The target is a DUF7661 domain-containing protein from Gammaproteobacteria.

Target sequence: MKFDIFGKKILEVTRQGNEWQACYCGTGGVKRKAEDIRIPAGINEAELEDYIADIFHEWANAEHPHIIRLS

Starting nanobody, numbered sequentially along the chain: QVQLVESGGGLVQAGDSLRVSCAGSGFTFSAYTMGWFRQAPGKEREFVASILKEKWPDYADSVRGRFTISRDNAESMMYLQMNSLKPEDTAVYYCAAAENYSGGLFRPSLIDYWGQGTQVTVSS

Folding the sequences together gives this model.
Amino acid sequence: MKFDIFGKKILEVTRQGNEWQACYCGTGGVKRKAEDIRIPAGINEAELEDYIADIFHEWANAEHPHIIRLS
Amino acid sequence: QVQLVESGGGLVQAGDSLRVSCAGSGFTFSAYTMGWFRQAPGKEREFVASILKEKWPDYADSVRGRFTISRDNAESMMYLQMNSLKPEDTAVYYCAAAENYSGGLFRPSLIDYWGQGTQVTVSS
């Protein structure tokens, strides 16, 4: 799954075993591990959008007031 | 003036339950991610649990399934229900608050305010 985080970064979230992995998607398809965030294993797929919106809420701005699920 | 005041610590037997509480004042409680840390003698302060808003709890692996964090933003209270206590849970438990938490590890360096701590002792 990919999310546009208030127009600032693209976050890709994948399930790996019983844990979530998160990466920032950069230019040219380069991905970097999102070491600044933690997604608790108890968050299910249906909750991810709301969770991500909550942990990044300070990035919201007038041009981009919401996160957008890209995939 | 910000205050975090823990209560409910004590001496219990292994297998017992105990509930500790944290009362917050002097700040907008709902704007903060709240959590619990603990420090055993001779060890560094370690993460126990956190709760973002009233909705997103997180736990250290050592306590998952035994401890439950909750908060009541209307009453400016946070709680930690500790079940199936073990001697290794013996520590001073600290209430912690962070305003600029952005979903990373809830680390001591991110904490804006600490409580004074409450002692929990679990005898075998």

Every structure and every effect described here comes from computer predictions, not from measurement.

What does L52S do in the nanobody's CDR2 loop? This variant ranks worse than the starting sequence, which remains the working design. L52 only grazes the target's I55, yet with serine there the binder cannot be placed on the target with confidence. So light a contact hardly explains the result, though leucine may also help support the loop.

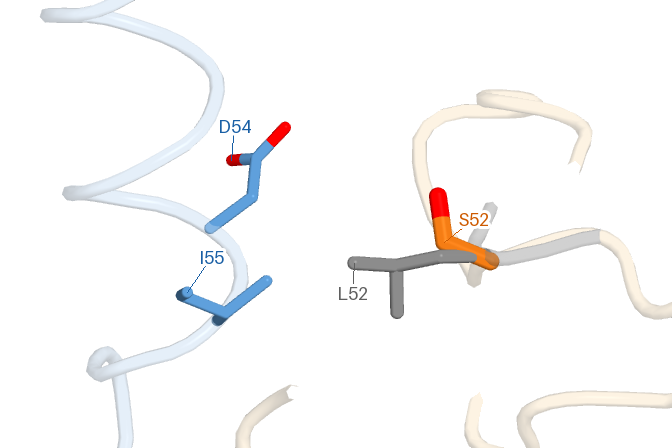
L52S laid onto the earlier design's pose, with the old side chain in gray, the new one in orange and target residues D54 and I55 in blue. Throughout, dashed lines are the polar contacts of just the one model drawn; the discussion ignores those that don't recur across predictions.

How does the binder respond to D58I+S102N? The pair is computed to be unfavorable. In CDR2, D58 forms a salt bridge with the target's R38 and rests against P40, while S102 in CDR3 brushes the target's D36, I37 and I55. The variant has no reliable predicted arrangement. Isoleucine cannot replace the charge pairing, which is a plausible cause, but the two mutations are not separated here.

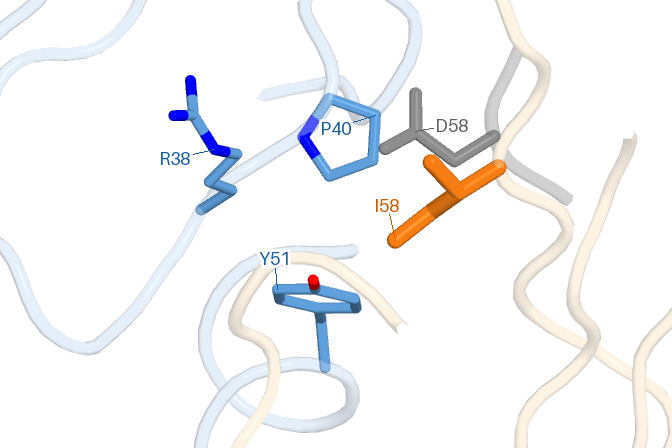
D58I beside target residues R38, P40 and Y51.

What about W56H+E99K? It ranks worse, and the binder's position becomes uncertain. W56 in CDR2 spreads across the target's I43, E47, D50, Y51 and D54, and hydrogen bonds to D54. E99 in CDR3 has no consistent contact with the target. Histidine's smaller ring probably cannot cover the same surface as tryptophan, although the charge reversal at 99 could also contribute.

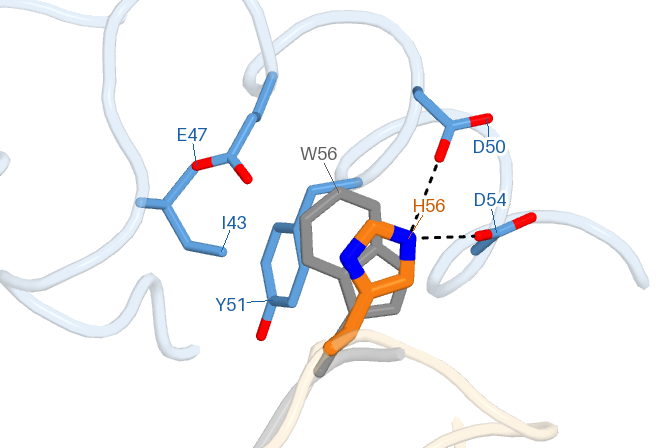
W56H among target residues I43, E47, D50, Y51 and D54.

What happens with G104L in CDR3? The ranking is essentially unchanged, so glycine stays. G104 lightly touches the target's D36, I37 and R38, whereas leucine reaches only D36, and just as lightly. Next door, the binder's G103 loses its backbone hydrogen bond to the backbone of the target's R38. The added bulk finds no close packing, and the contacts do not show why the lost bond costs so little.

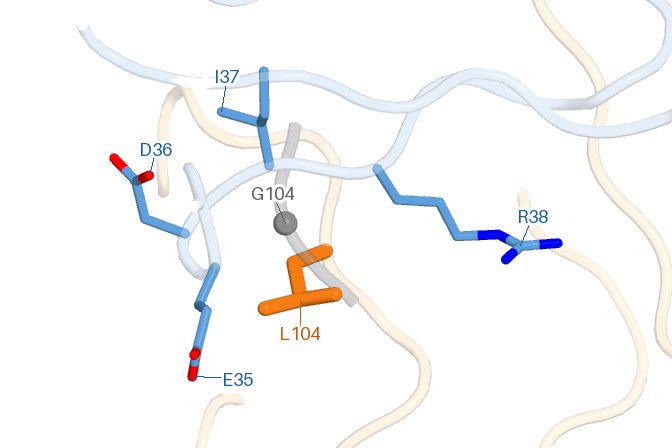
G104L next to target residues E35, D36, I37 and R38.

Where does S102T+L105F land? It ranks about level with the working design and is not kept. At CDR3 position 105, phenylalanine lies against the target's R38, which leucine only skims. Threonine at 102 keeps a faint contact with the target's I55 but gives up those with D36 and I37. Aromatic rings often sit well against arginine, but this pairing brings no net gain.

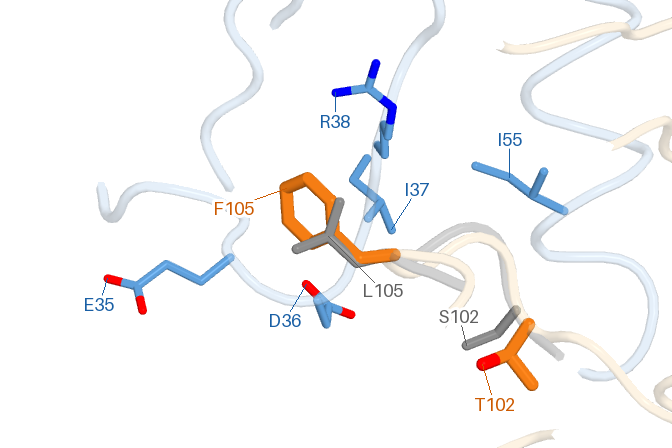
S102T+L105F with target residues E35, D36, I37, R38 and I55.

What is the effect of G103V? It is computed to be roughly neutral, and the working design stands. Glycine's contribution is its backbone hydrogen bond to the target's R38. Valine instead nestles against the target's hydrophobic I37, I55 and F56, and the binder's L105 settles onto the target's D36. The new packing may simply offset the missing bond.

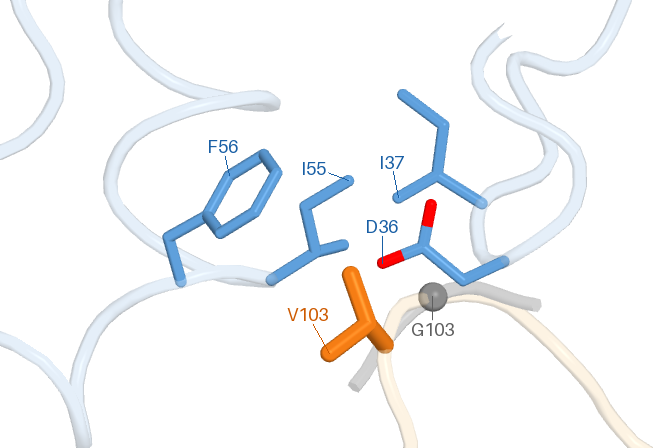
G103V facing target residues D36, I37, I55 and F56.

How does W56I+S102W fare? This variant ranks worse and yields no trustworthy model of the complex. Isoleucine at 56 has neither the broad ring that covers the target's I43 and Y51 nor a donor for the hydrogen bond to D54. At 102, a bulky tryptophan replaces a serine that makes only glancing contacts. Lost coverage, crowding or both could be responsible.

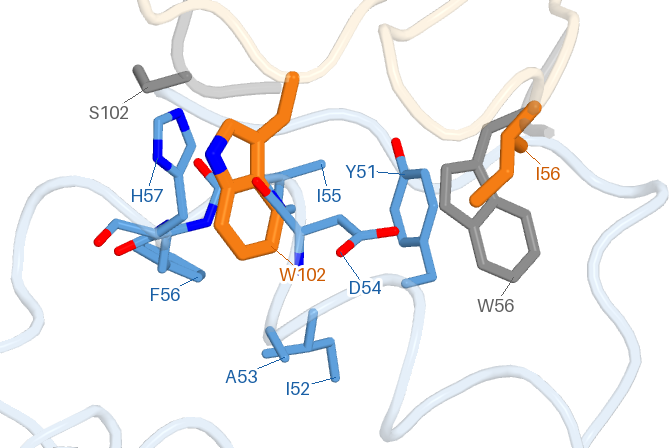
W56I+S102W laid onto the earlier design's pose, along the target stretch from Y51 to H57.

What comes of G104S+L105R? The ranking hardly moves, and neither mutation is carried forward. Serine at 104 skims the target's D36, I37 and R38 just as glycine does. Arginine at 105, like leucine, makes only slight contact with the target's R38. Both positions become more polar without gaining a hydrogen bond or salt bridge to the target.

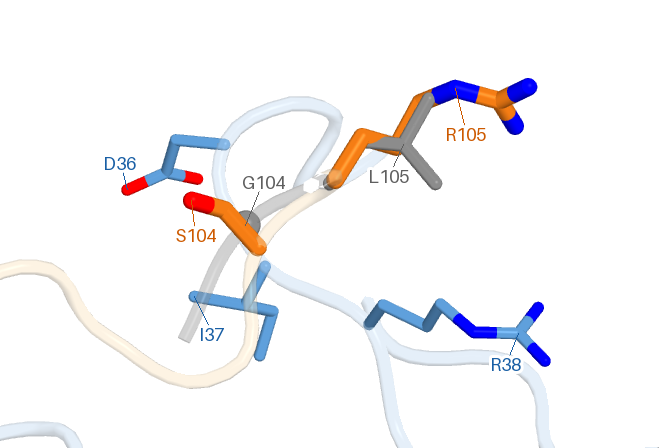
G104S+L105R near target residues D36, I37 and R38.

What does K55R+G103Y do? It ranks better and becomes the working design. In CDR2, K55 only brushes the target's D50 and D54, while arginine lies against D50 and forms a salt bridge with it. Tyrosine at 103 keeps the backbone hydrogen bond to the target's R38, adds packing against I37, F56 and W59, and hydrogen bonds to W59. Unlike valine, it gains side-chain contacts without giving up the backbone bond. Both mutations add plausible interactions, so neither can take sole credit.

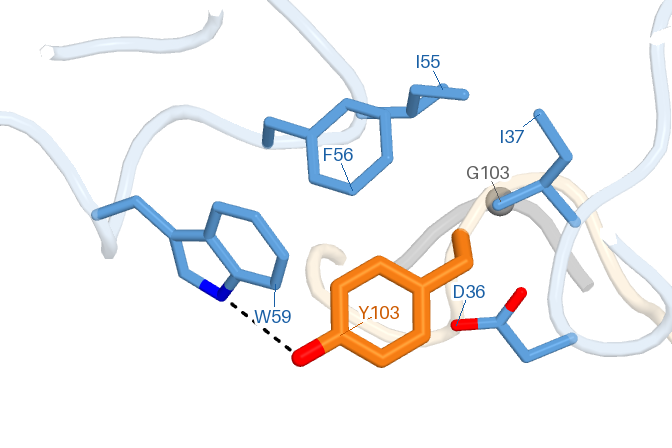
G103Y with target residues D36, I37, I55, F56 and W59.

How about P57L+D58W in CDR2? The combination is computed to be strongly unfavorable, leaving the binder without a dependable placement. P57 sits lightly against the target's P40, and D58 both contacts P40 and pairs with the target's R38. The variant swaps that acid for a large neutral ring and also removes a proline that may stiffen the loop. Either change could do damage.

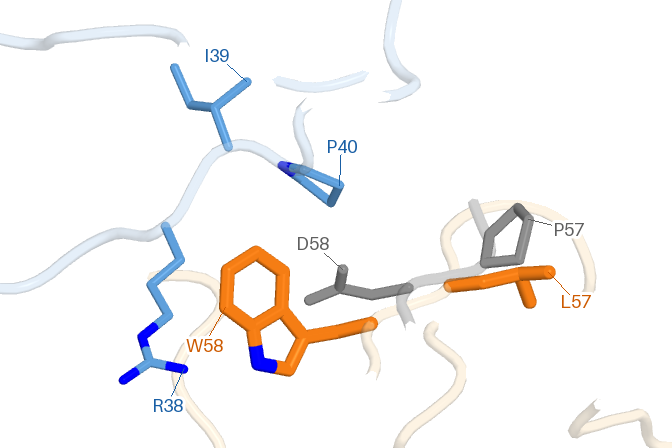
P57L+D58W beside target residues R38, I39 and P40.

With R55 in place, what does Y103V do? It ranks worse, so tyrosine stays. Valine makes only faint contact with the target's D36, I37 and I55, losing tyrosine's close fit against I37, F56 and W59 and the hydrogen bonds to R38 and W59. The binder's L52 draws closer to the target's D54 and I55, but evidently does not compensate. This single mutation suggests that Y103 contributes in its own right.

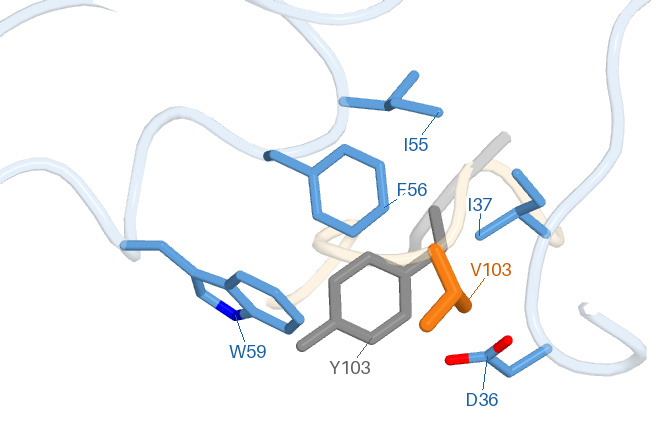
Y103V among target residues D36, I37, I55, F56 and W59.

What happens when CDR3 takes Y101R? The result is about a tie, and the working design keeps tyrosine. Both side chains rest against the target's E58, and arginine forms no salt bridge there despite its opposite charge. The binder's L105 gains closer contact with the target's I37 and R38, without a clear effect on the ranking.

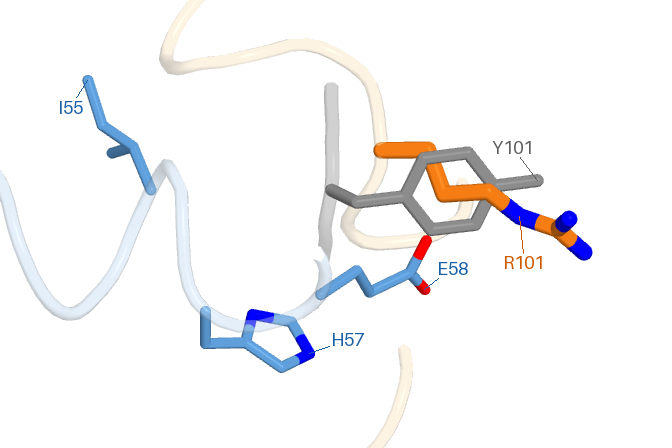
Y101R near target residues I55, H57 and E58.

How does D58V fare on its own? It ranks far worse, and the prediction no longer settles on a clear complex. Valine is close to aspartate in size but cannot form the salt bridge with the target's R38, and its branched shape may sit differently against P40. With no second mutation involved, the loss belongs to position 58. The missing negative charge is the likeliest reason, and it also fits the variants carrying isoleucine and tryptophan there.

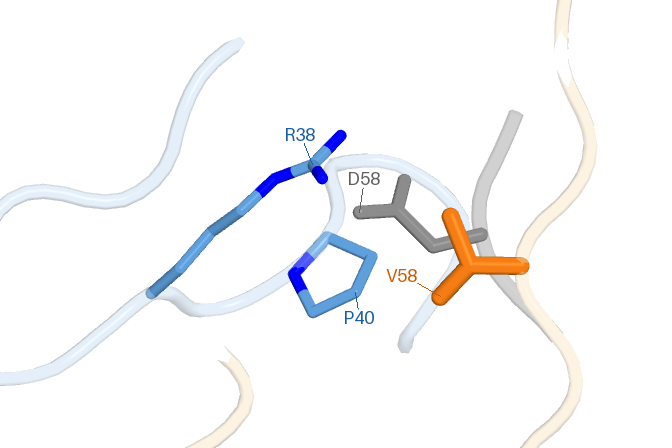
D58V next to target residues R38 and P40.

What is the effect of Y101F? Removing this hydroxyl group is computed to be unfavorable. Phenylalanine lies against the target's E58 just as tyrosine does, so the contacts offer no explanation. Since arginine is tolerated here, one possibility is that this position, beside a charged target residue, prefers a side chain with a polar tip.

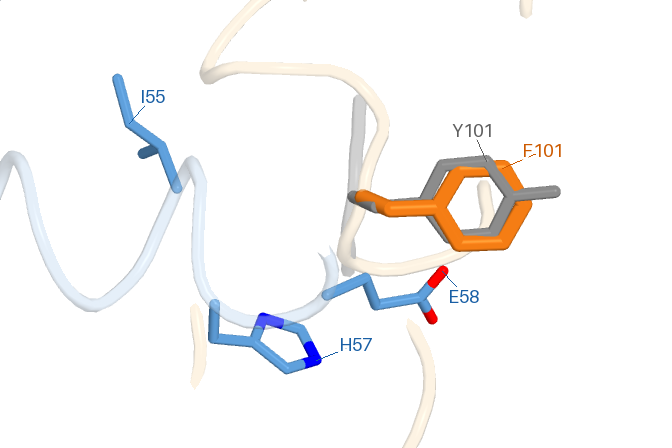
Y101F alongside target residues I55, H57 and E58.

Where does L52P+L105Y land? It ranks far worse, with no convincing placement on the target. Both leucines make only light contacts, L52 with the target's D54 and I55, and L105 with its D36, I37 and R38. Proline restricts the backbone and may distort CDR2, which would fit a structural role for L52. The larger side chain at 105 cannot be ruled out, however.

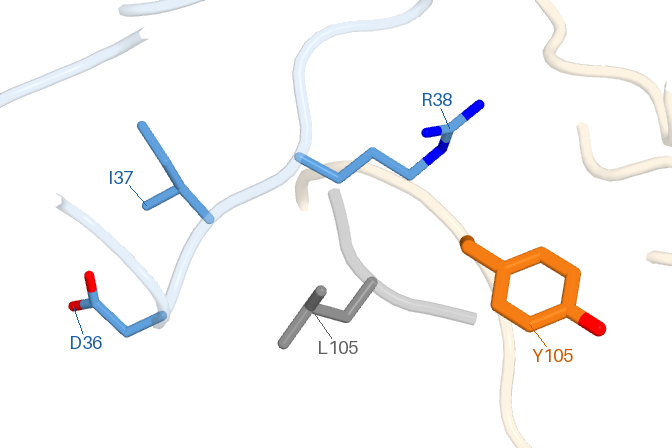
L105Y laid onto the earlier design's pose, by target residues D36, I37 and R38.

What about S102H? This mutation is computed to be favorable and joins K55R+G103Y in the working design. Histidine, like serine, only grazes the target's D36. The visible gain is next door, where the binder's Y101 now presses against the target's D54. The benefit may therefore be indirect, coming from the way histidine shapes CDR3.

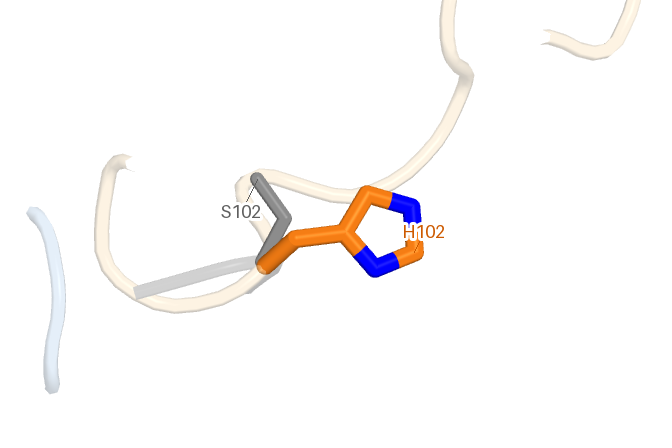
S102H in close-up, with no target residue near enough to be drawn.

How does the binder respond to Y101R+S109D? The variant ranks better, and both mutations are carried forward. Y101 lies against the target's D54 and H57, whereas arginine merely brushes E58. Neither serine nor aspartate at CDR3 position 109 makes a lasting contact with the target. The binder's Y103 does gain packing against the target's I55, hinting at a shift in the loop, but the contacts explain little else. Y101R alone is neutral before H102 is present, so the gain could come from S109D or from the combination.

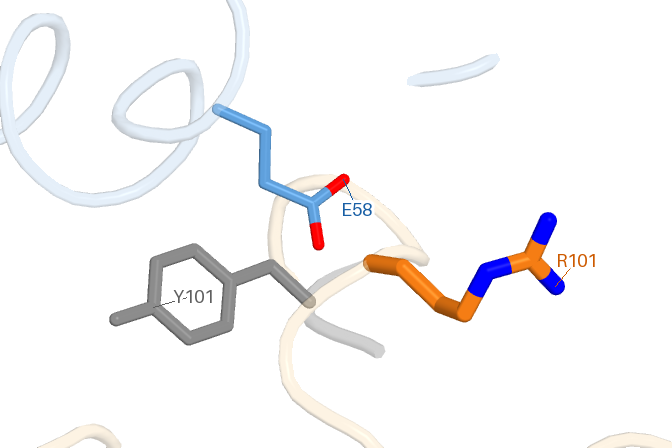
Y101R and target residue E58, with the old binder laid onto the new pose.

What comes of P57G+N100R? It is computed to be unfavorable and is set aside. Glycine at 57 keeps proline's slight contact with the target's P40. In CDR3, N100 skims the target's E58, while arginine hydrogen bonds to the backbone of D54. The binder's Y103 also gains contact with the target's D36, but framework residue D61 ends up near the target's E19, another acid. That repulsion, or a looser CDR2, may outweigh the new contacts.

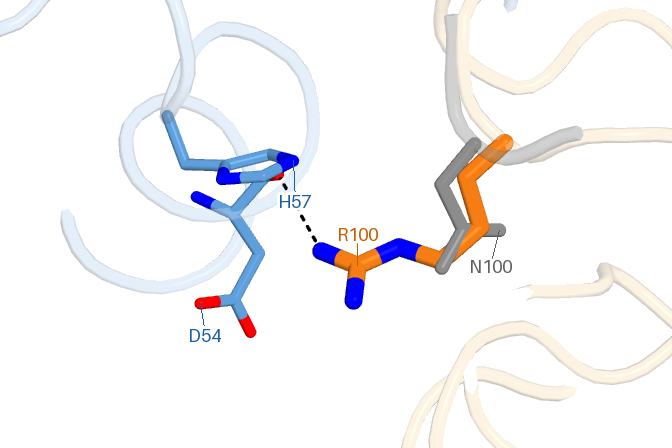
N100R with target residues D54 and H57.

What does Y103R do? It ranks better and enters the working design. Arginine preserves tyrosine's packing against the target's I37, I55, F56 and W59, along with the backbone hydrogen bond to R38. It gives up the hydrogen bond to W59 but gains one to the backbone of I55, plus a salt bridge with E58. Arginine seems to suit both parts of this site, with its long stem along the hydrophobic residues and its charged tip reaching polar partners.

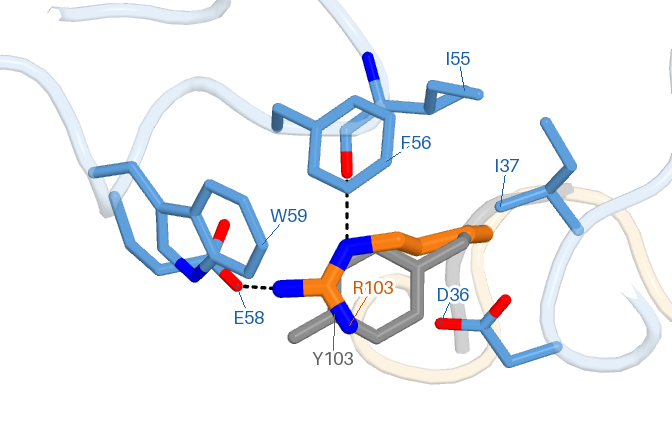
Y103R among target residues D36, I37, I55, F56, E58 and W59.

The best design overall carries K55R+Y101R+S102H+G103R+S109D. It ranks far better than the starting nanobody, and its interface is predicted with confidence.

Final sequence: QVQLVESGGGLVQAGDSLRVSCAGSGFTFSAYTMGWFRQAPGKEREFVASILKERWPDYADSVRGRFTISRDNAESMMYLQMNSLKPEDTAVYYCAAAENRHRGLFRPDLIDYWGQGTQVTVSS

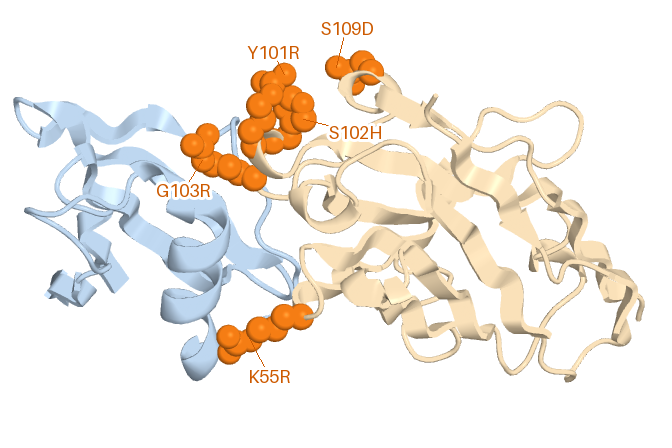
The whole final complex, with the target in pale blue, the binder in pale orange and the side chains that differ from the start as orange spheres.

So what does this target want from a binder? The predictions favor matched charges around two areas of packing. In CDR2, basic K53 and R55 pair with the target's D54 and D50, while acidic D58 pairs with its R38. The large ring of W56 covers the target's I43, E47, D50 and Y51 and hydrogen bonds to D54, and L52 rests on the target's I55. In CDR3, position 103 does best with a long side chain that covers the target's I37, I55, F56 and W59, ends in a polar group and leaves the backbone bond to R38 intact. Arginine leads among those tried, followed by tyrosine. Nearby, L105 lies along the target's D36, I37 and R38. H102 and the pairing of R101 with D109 are also favored, apparently through indirect effects.

The predictions argue most clearly against replacing the binder's D58 with a hydrophobic residue. Every variant that shrinks W56 or replaces L52 or P57 also ranks worse, although most of these carry a second mutation. Phenylalanine at 101 is disfavored, and extra bulk at 104 or 105 shows no benefit. Two like-charge pairs remain in the final model, the binder's D61 near the target's E19 and its R64 near the target's R38, and whether relieving them would improve predicted binding is untested.